Nanobody designs against a Pedobacter DUF3892 domain-containing protein

Target sequence: MAFEVQIMCVNKTTKPDPHKRISSIGGEHKGKKWHISVETAIRGIEAGHWEFYTLVNDQKRYVEIAVSTQGNKYLATSDSADTLDLIGLENCTVHD

Starting nanobody, numbered sequentially along the chain: EVQLVESGGGLVQAGGSLRLSCVASGIDMEEDPIAWYRQPPGNERDWVATIWLESTKYADSVKGRFTVSRDNAKNTLYLQMNSLEPEDTATYYCWDLIYDIWGQGTLVTVSS

Folding the sequences together gives this model.
Amino acid sequence: MAFEVQIMCVNKTTKPDPHKRISSIGGEHKGKKWHISVETAIRGIEAGHWEFYTLVNDQKRYVEIAVSTQGNKYLATSDSADTLDLIGLENCTVHD
Amino acid sequence: EVQLVESGGGLVQAGGSLRLSCVASGIDMEEDPIAWYRQPPGNERDWVATIWLESTKYADSVKGRFTVSRDNAKNTLYLQMNSLEPEDTATYYCWDLIYDIWGQGTLVTVSS
Repeated sequence: MAFEVQIMCVNKTTKPDPHKRISSIGGEHKGKKWHISVETAIRGIEAGHWEFYTLVNDQKRYVEIAVSTQGNKYLATSDSADTLDLIGLENCTVHD
Repeated sequence: EVQLVESGGGLVQAGGSLRLSCVASGIDMEEDPIAWYRQPPGNERDWVATIWLESTKYADSVKGRFTVSRDNAKNTLYLQMNSLEPEDTATYYCWDLIYDIWGQGTLVTVSS
């Protein structure tokens, strides 16, 4: 059974590959701010501990783990094999 | 160095109780997602429970019998196991998802 958690922000890299552009995800869950790397998020999703989603026009878009043509794992929404819903989120605020 | 150490395992009669501890050193586990897993003899590790922030989740097989709690002053996570059954016999591990580290495990044997 997984925690169902909204991603509200992302931090980005300067890498041109859109599958490598997001470095971390964050948000607020039950009044507590959180922020984790994409690597940690993938580990938690694969272990069944998290189920992340974004809100697009008040609709949940669930996050899945996708694999690029080069074999790299990345986060994508269930409606698309790319990262457009995630890249469009605001940057996470800098703090702990 | 980051380390997790489980303790509190032992032999207990069915229907009994045990409390396991997972002590962290080298990190502050307060905000980390920490999970308890168990490995029955000859089987794979099974998820038992997870605590993250102030929320907990439990496997169906242990709901109502097991409780996770955290003492942040001692950097320790507890697993209170009540109404133990022989099927709860396993080595119990804690896992810090942020650092991807596991403890050594503590053996629980439940006799009939």

All structures and binding outcomes here come from computation, not measurement.

1. K57V: predicted binding improves over the starting design. In CDR2, valine rests against the target's Met1 and Phe3 just as lysine does, while the binder's Trp52 trades the target's His29 for Phe52. A short nonpolar side chain may suffice here, though the contacts do not clearly explain the gain. K57V is carried forward.

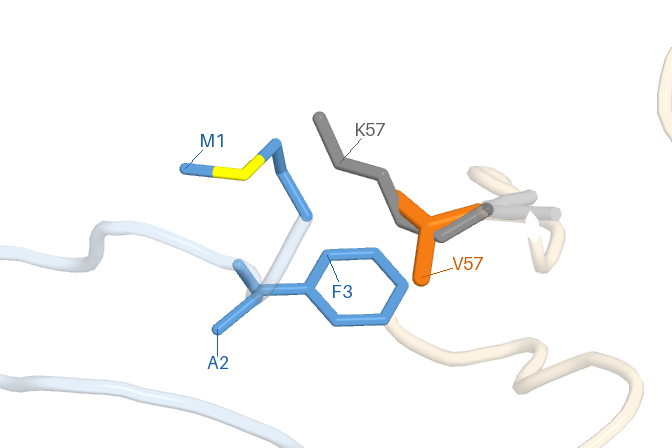
K57V beside target Met1, Ala2 and Phe3, with the old side chain gray, the new one orange and target residues blue. These views use one predicted model apiece and draw its polar contacts as dashes; some don't hold up in repeat predictions, and the text doesn't count them.

2. L53R is likely a major setback. This CDR2 leucine lies against the target's Val5, His29 and Trp34. Arginine leaves them, touching target Lys32 and hydrogen bonding to the backbone of Lys32 and Lys33. Those bonds apparently cannot repay the lost packing, and positive charge may sit poorly beside the lysines.

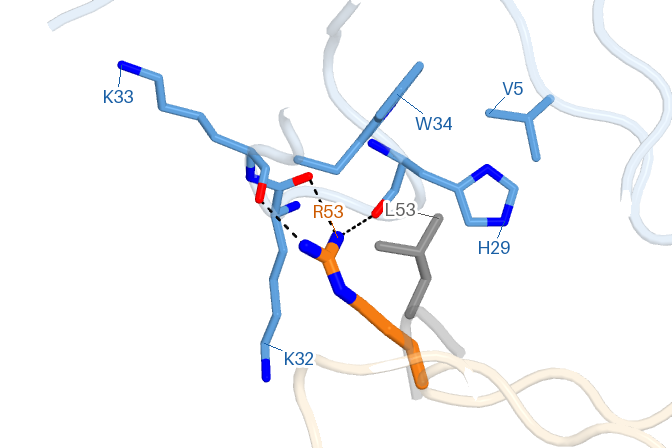
L53R with target Val5, His29, Lys32, Lys33 and Trp34.

3. With P33L, the binder is predicted to bind the target more readily. Proline at this CDR1 position reaches only the target's Trp50, whereas leucine also meets Phe3 and His49. It plausibly fills the space among these rings, outweighing a lost salt bridge between binder Glu31 and target Lys32. P33L joins K57V in the running best.

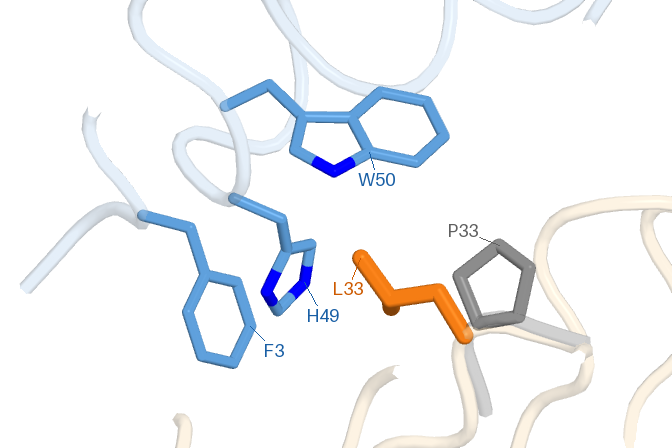
P33L with target Phe3, His49 and Trp50.

4. The W52L variant's predicted affinity is far lower than that of the running best. Trp52 in CDR2 spans the target's Phe3, Val5, His29, Trp34 and Trp50, and with leucine no reliable complex emerges. The broad indole ring probably anchors a patch that leucine is too small to cover.

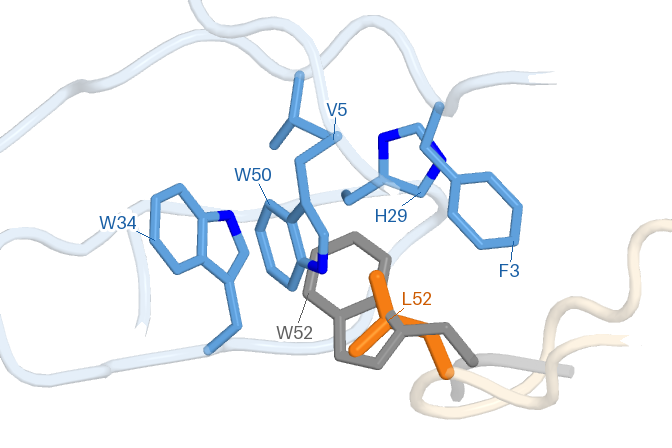
W52L with target Phe3, Val5, His29, Trp34 and Trp50.

5. If L33Y, A35R, I51F and L53T were made together, binding would probably be severely compromised. The binder's Leu33 normally nestles among the target's rings and Leu53 meets target Lys32, while Ala35 and Ile51 only graze the surface. Crowding by the three larger side chains is possible, but the placement is too uncertain to assign blame.

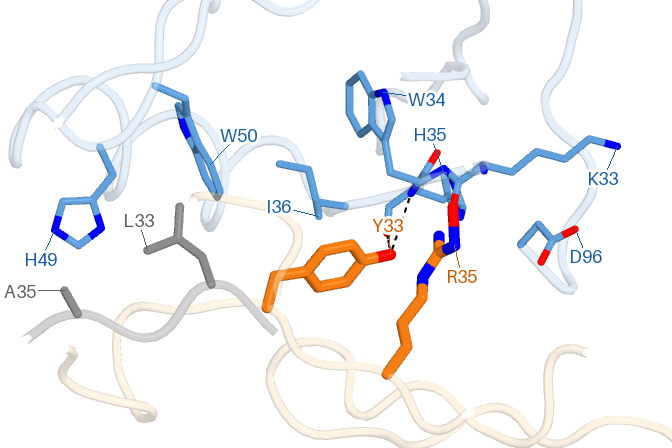
L33Y and A35R with target Lys33, Trp34, His35, Ile36, His49, Trp50 and Asp96.

6. L33G and L53V: predicted binding deteriorates sharply versus the running best. Glycine gives up the target's Phe3 and His49 and scarcely reaches Trp50. Valine moves from target Lys32 to His29 and Trp34, and CDR3 loses contacts with target Arg43 and Gly44. An emptied space at binder position 33 is a plausible cause, though not an isolated one.

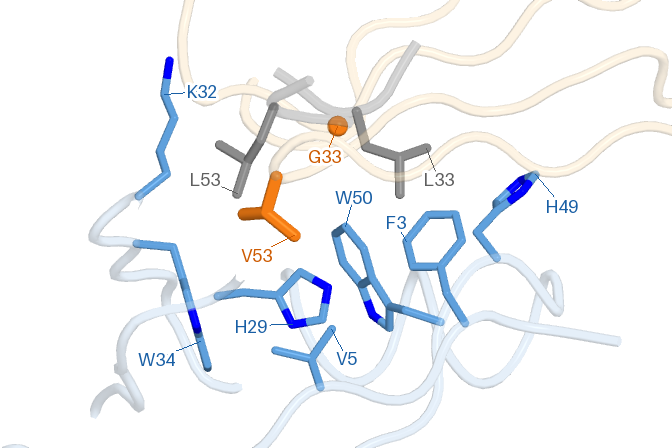
L53V and L33G with target Phe3, Val5, His29, Lys32, Trp34, His49 and Trp50.

7. The combination of L33M, L53F, S55D and D100S is likely a setback. Methionine keeps leucine's partners, phenylalanine adds the target's Trp34, and aspartate gains a hydrogen bond to target His29 and a salt bridge to Lys30. In CDR3, serine still touches target Arg43 but cannot form the salt bridge. The contacts, mostly gains, do not account for the decline.

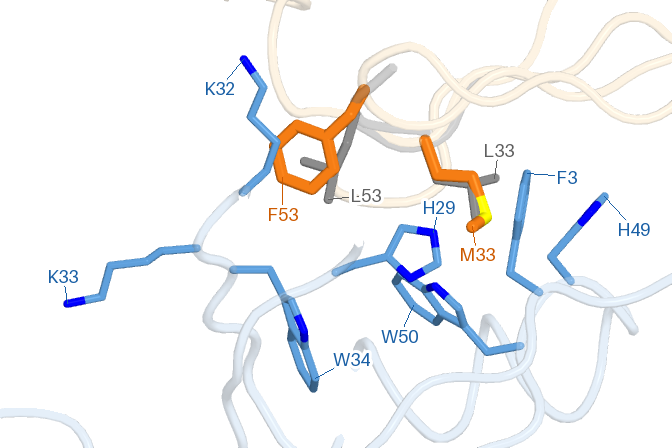
L33M and L53F with target Phe3, His29, Lys32, Lys33, Trp34, His49 and Trp50.

8. With E54D, the binder is expected to bind about as before. Glutamate in CDR2 only brushes the target's Lys32, while the shorter aspartate forms a salt bridge with it. Such pairs often yield little because both charges must shed water. The running best keeps Glu54.

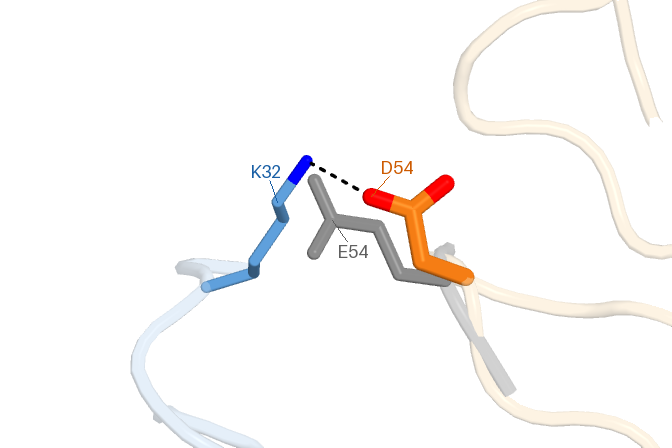
E54D with target Lys32.

9. The variant with I51L and L97M has a much lower predicted affinity than the running best. Either side chain at binder position 51 just skims the target's Phe3. In CDR3, methionine retains leucine's backbone hydrogen bond to target Arg43 and its contacts with Arg43, Gly44 and Trp50, and adds Thr40. These contacts leave the drop unexplained.

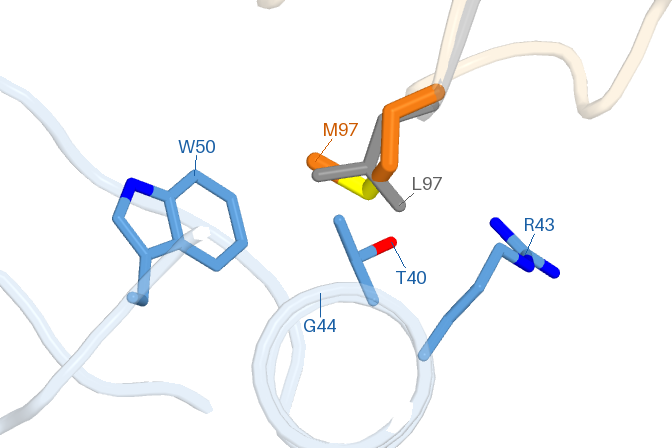
L97M with target Thr40, Arg43, Gly44 and Trp50.

10. If T50I were made, binding would probably be badly compromised. Thr50 in CDR2 sits against the target's Phe3 and His49 and hydrogen bonds to the histidine. Isoleucine lacks the hydroxyl for that bond and swaps Phe3 for Ala2. The binder's Leu33 also loses Phe3, and its Trp47 loses target Met1, suggesting that the extra bulk unsettles the neighbors.

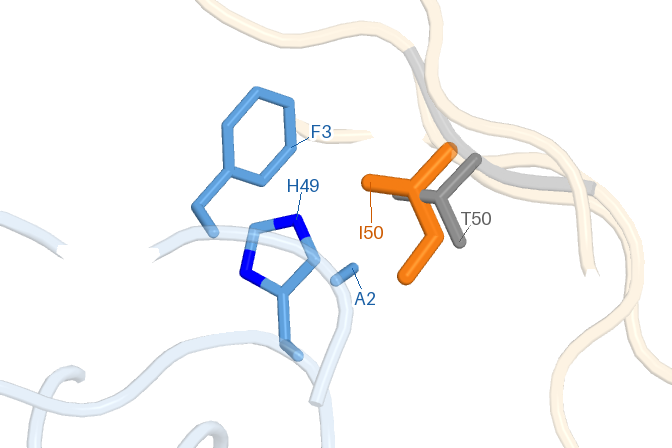
T50I with target Ala2, Phe3 and His49.

11. L33K, W52K, S55D and V57L: predicted binding deteriorates steeply, and no dependable binding geometry is found. All four original residues touch the target's Phe3. The lysines put charge where leucine and tryptophan cover aromatic rings, a likely penalty that cannot be separated from the other substitutions.

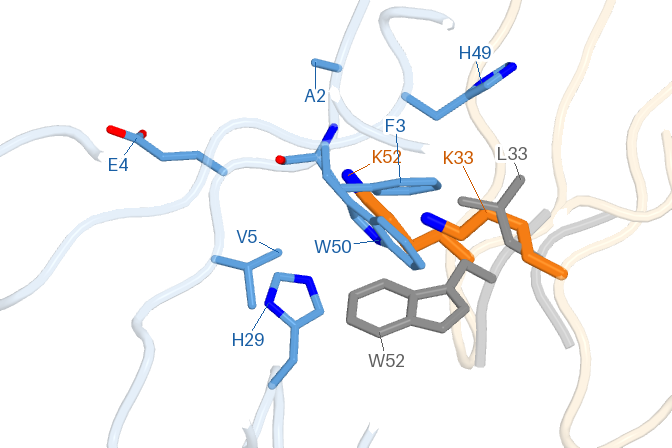
W52K and L33K, laid onto the earlier design's pose, with target Ala2, Phe3, Glu4, Val5, His29, His49 and Trp50.

12. Together, L33N, T50F, S55Q and V57L are likely a large setback. Asparagine keeps only the target's Trp50, and phenylalanine touches Phe3 and His49 without threonine's hydrogen bond. Glutamine and leucine preserve their positions' contact with Phe3. The losses echo designs 6 and 10, although no single substitution is isolated.

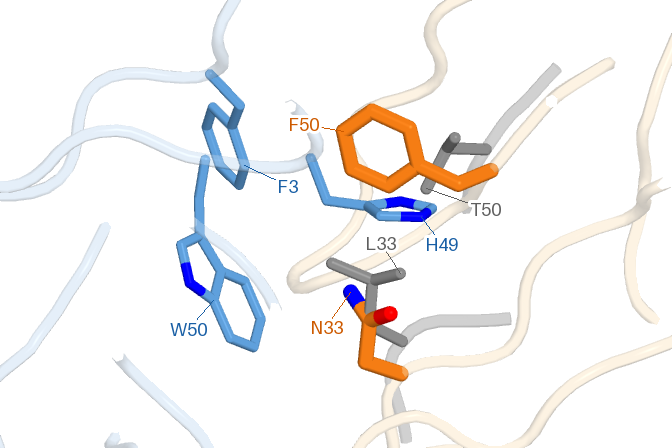
L33N and T50F with target Phe3, His49 and Trp50.

13. With L33V, the binder is predicted to bind far less readily. Valine still meets the target's His49 and Trp50 but falls short of Phe3, as proline does. A new hydrogen bond from binder Ser55 to target Lys30 does not compensate. The position seems to need reach as well as nonpolar character.

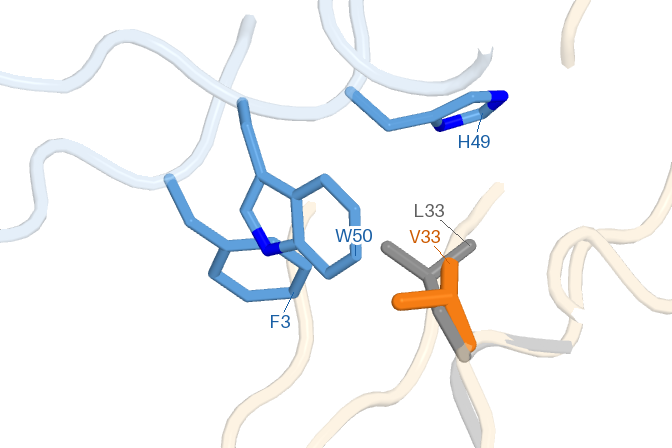
L33V with target Phe3, His49 and Trp50.

14. The L97S variant's computed affinity is far below that of the running best, and the binder has no convincing placement. Leucine lies across the target's Arg43, Gly44 and Trp50, with its backbone hydrogen bonded to Arg43. Serine may be too short to support CDR3 against this helix.

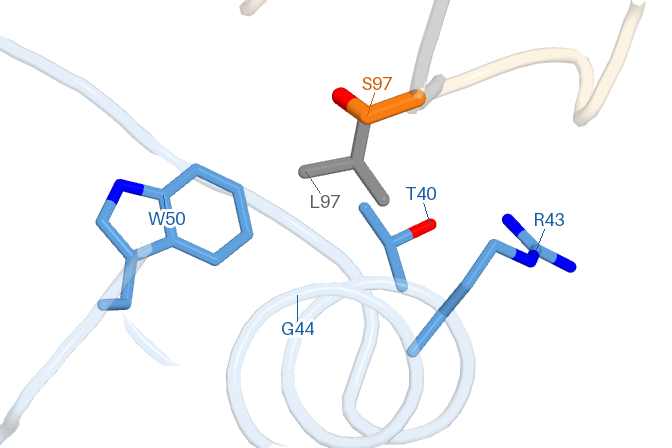
L97S, laid onto the earlier design's pose, with target Thr40, Arg43, Gly44 and Trp50.

15. If E31N, V57K, L97N and D100N were made, binding would probably be improved. The binder's Asn31 grazes target Lys32, where glutamate has no steady contact, and the restored Lys57 meets Met1 as well as Phe3. Asn97 gives up target Gly44 and Trp50 but keeps the backbone bond to Arg43 and adds a hydrogen bond to the backbone of Thr40. Asn100 touches Arg43 without a salt bridge. The Thr40 bond may explain why asparagine is tolerated where serine is not, but credit belongs to the set. All four are carried forward.

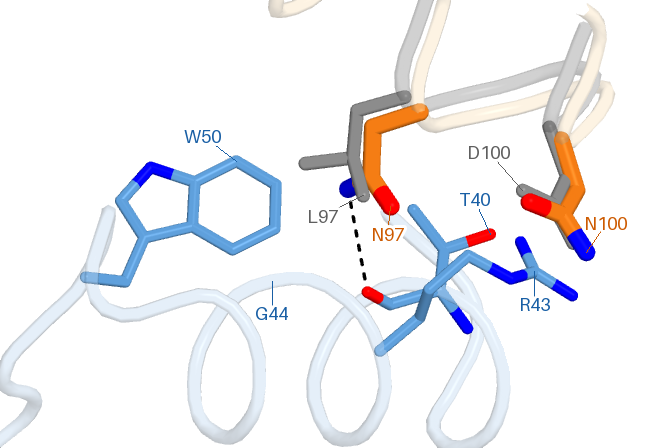
L97N and D100N with target Thr40, Arg43, Gly44 and Trp50.

16. L33Q, K57F, I98N and N100Q: predicted binding deteriorates greatly versus the running best. The binder shifts, with Phe57 taking over the target's Phe3 and His49 while Gln33 meets Ile36 and Trp50. Asn98 bonds to target His35 in place of isoleucine's backbone bond to Arg43, and Gln100 has no steady partner. Framework Tyr37 loses its hydrogen bond to target His49. The new contacts appear to be poor replacements.

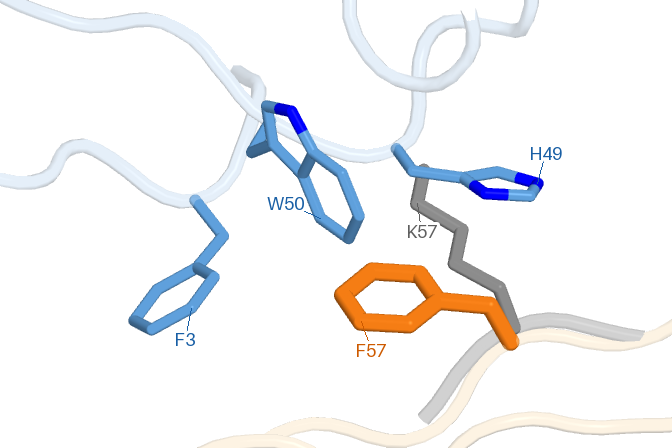
K57F, with the old binder laid onto the new pose, beside target Phe3, His49 and Trp50.

17. The pair I34M and I98A is likely an improvement. Neither isoleucine nor methionine at CDR1 position 34 steadily touches the target. In CDR3, alanine loses isoleucine's backbone bond to target Arg43 and only brushes Thr40 and Arg43. The contacts offer no explanation, though the loops may settle more favorably. Both substitutions are kept.

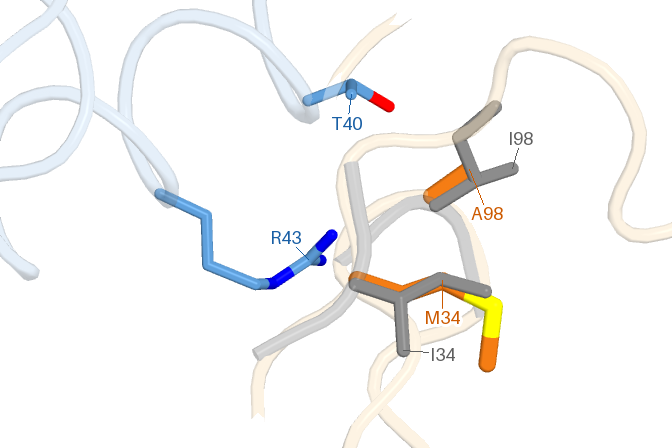
I98A and I34M with target Thr40 and Arg43.

Design 17 is the best overall, with a confidently modelled interface and much better predicted binding than the start. It carries E31N, P33L, I34M, L97N, I98A and D100N, with position 57 back at lysine.

Final sequence: EVQLVESGGGLVQAGGSLRLSCVASGIDMENDLMAWYRQPPGNERDWVATIWLESTKYADSVKGRFTVSRDNAKNTLYLQMNSLEPEDTATYYCWDNAYNIWGQGTLVTVSS

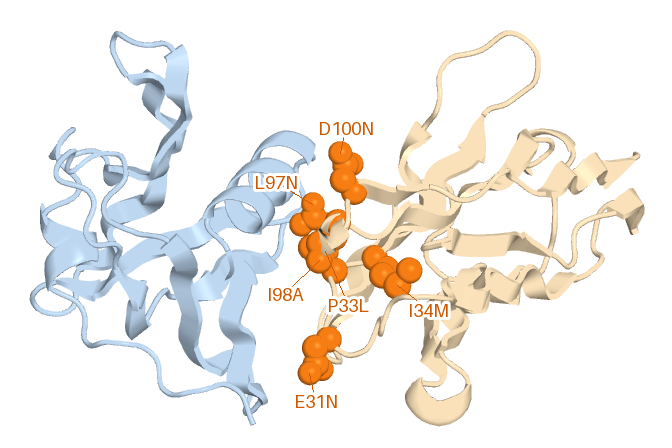
The final complex, with the target pale blue, the binder pale orange and side chains that differ from the start as orange spheres.

The predictions favor a binder that covers the target's aromatic patch around Phe3, Trp34, His49 and Trp50. On the binder, that means a broad ring at Trp52, a nonpolar side chain with leucine's reach at 33, and a small hydroxyl at Thr50, which joins framework Tyr37 in hydrogen bonding to target His49. Leu53 suits the edge by target Lys32 and Trp34, while lysine and valine both serve at 57. Against the target's helix, the favored CDR3 has Trp95 and Asn100 alongside Arg43, and leucine or asparagine at 97 with its backbone bonded to that arginine.

The predictions disfavor shrinking binder positions 33 or 52, isoleucine at 50, arginine at 53 and serine at 97. Added salt bridges bring no evident gain, and the best design does without one to target Arg43.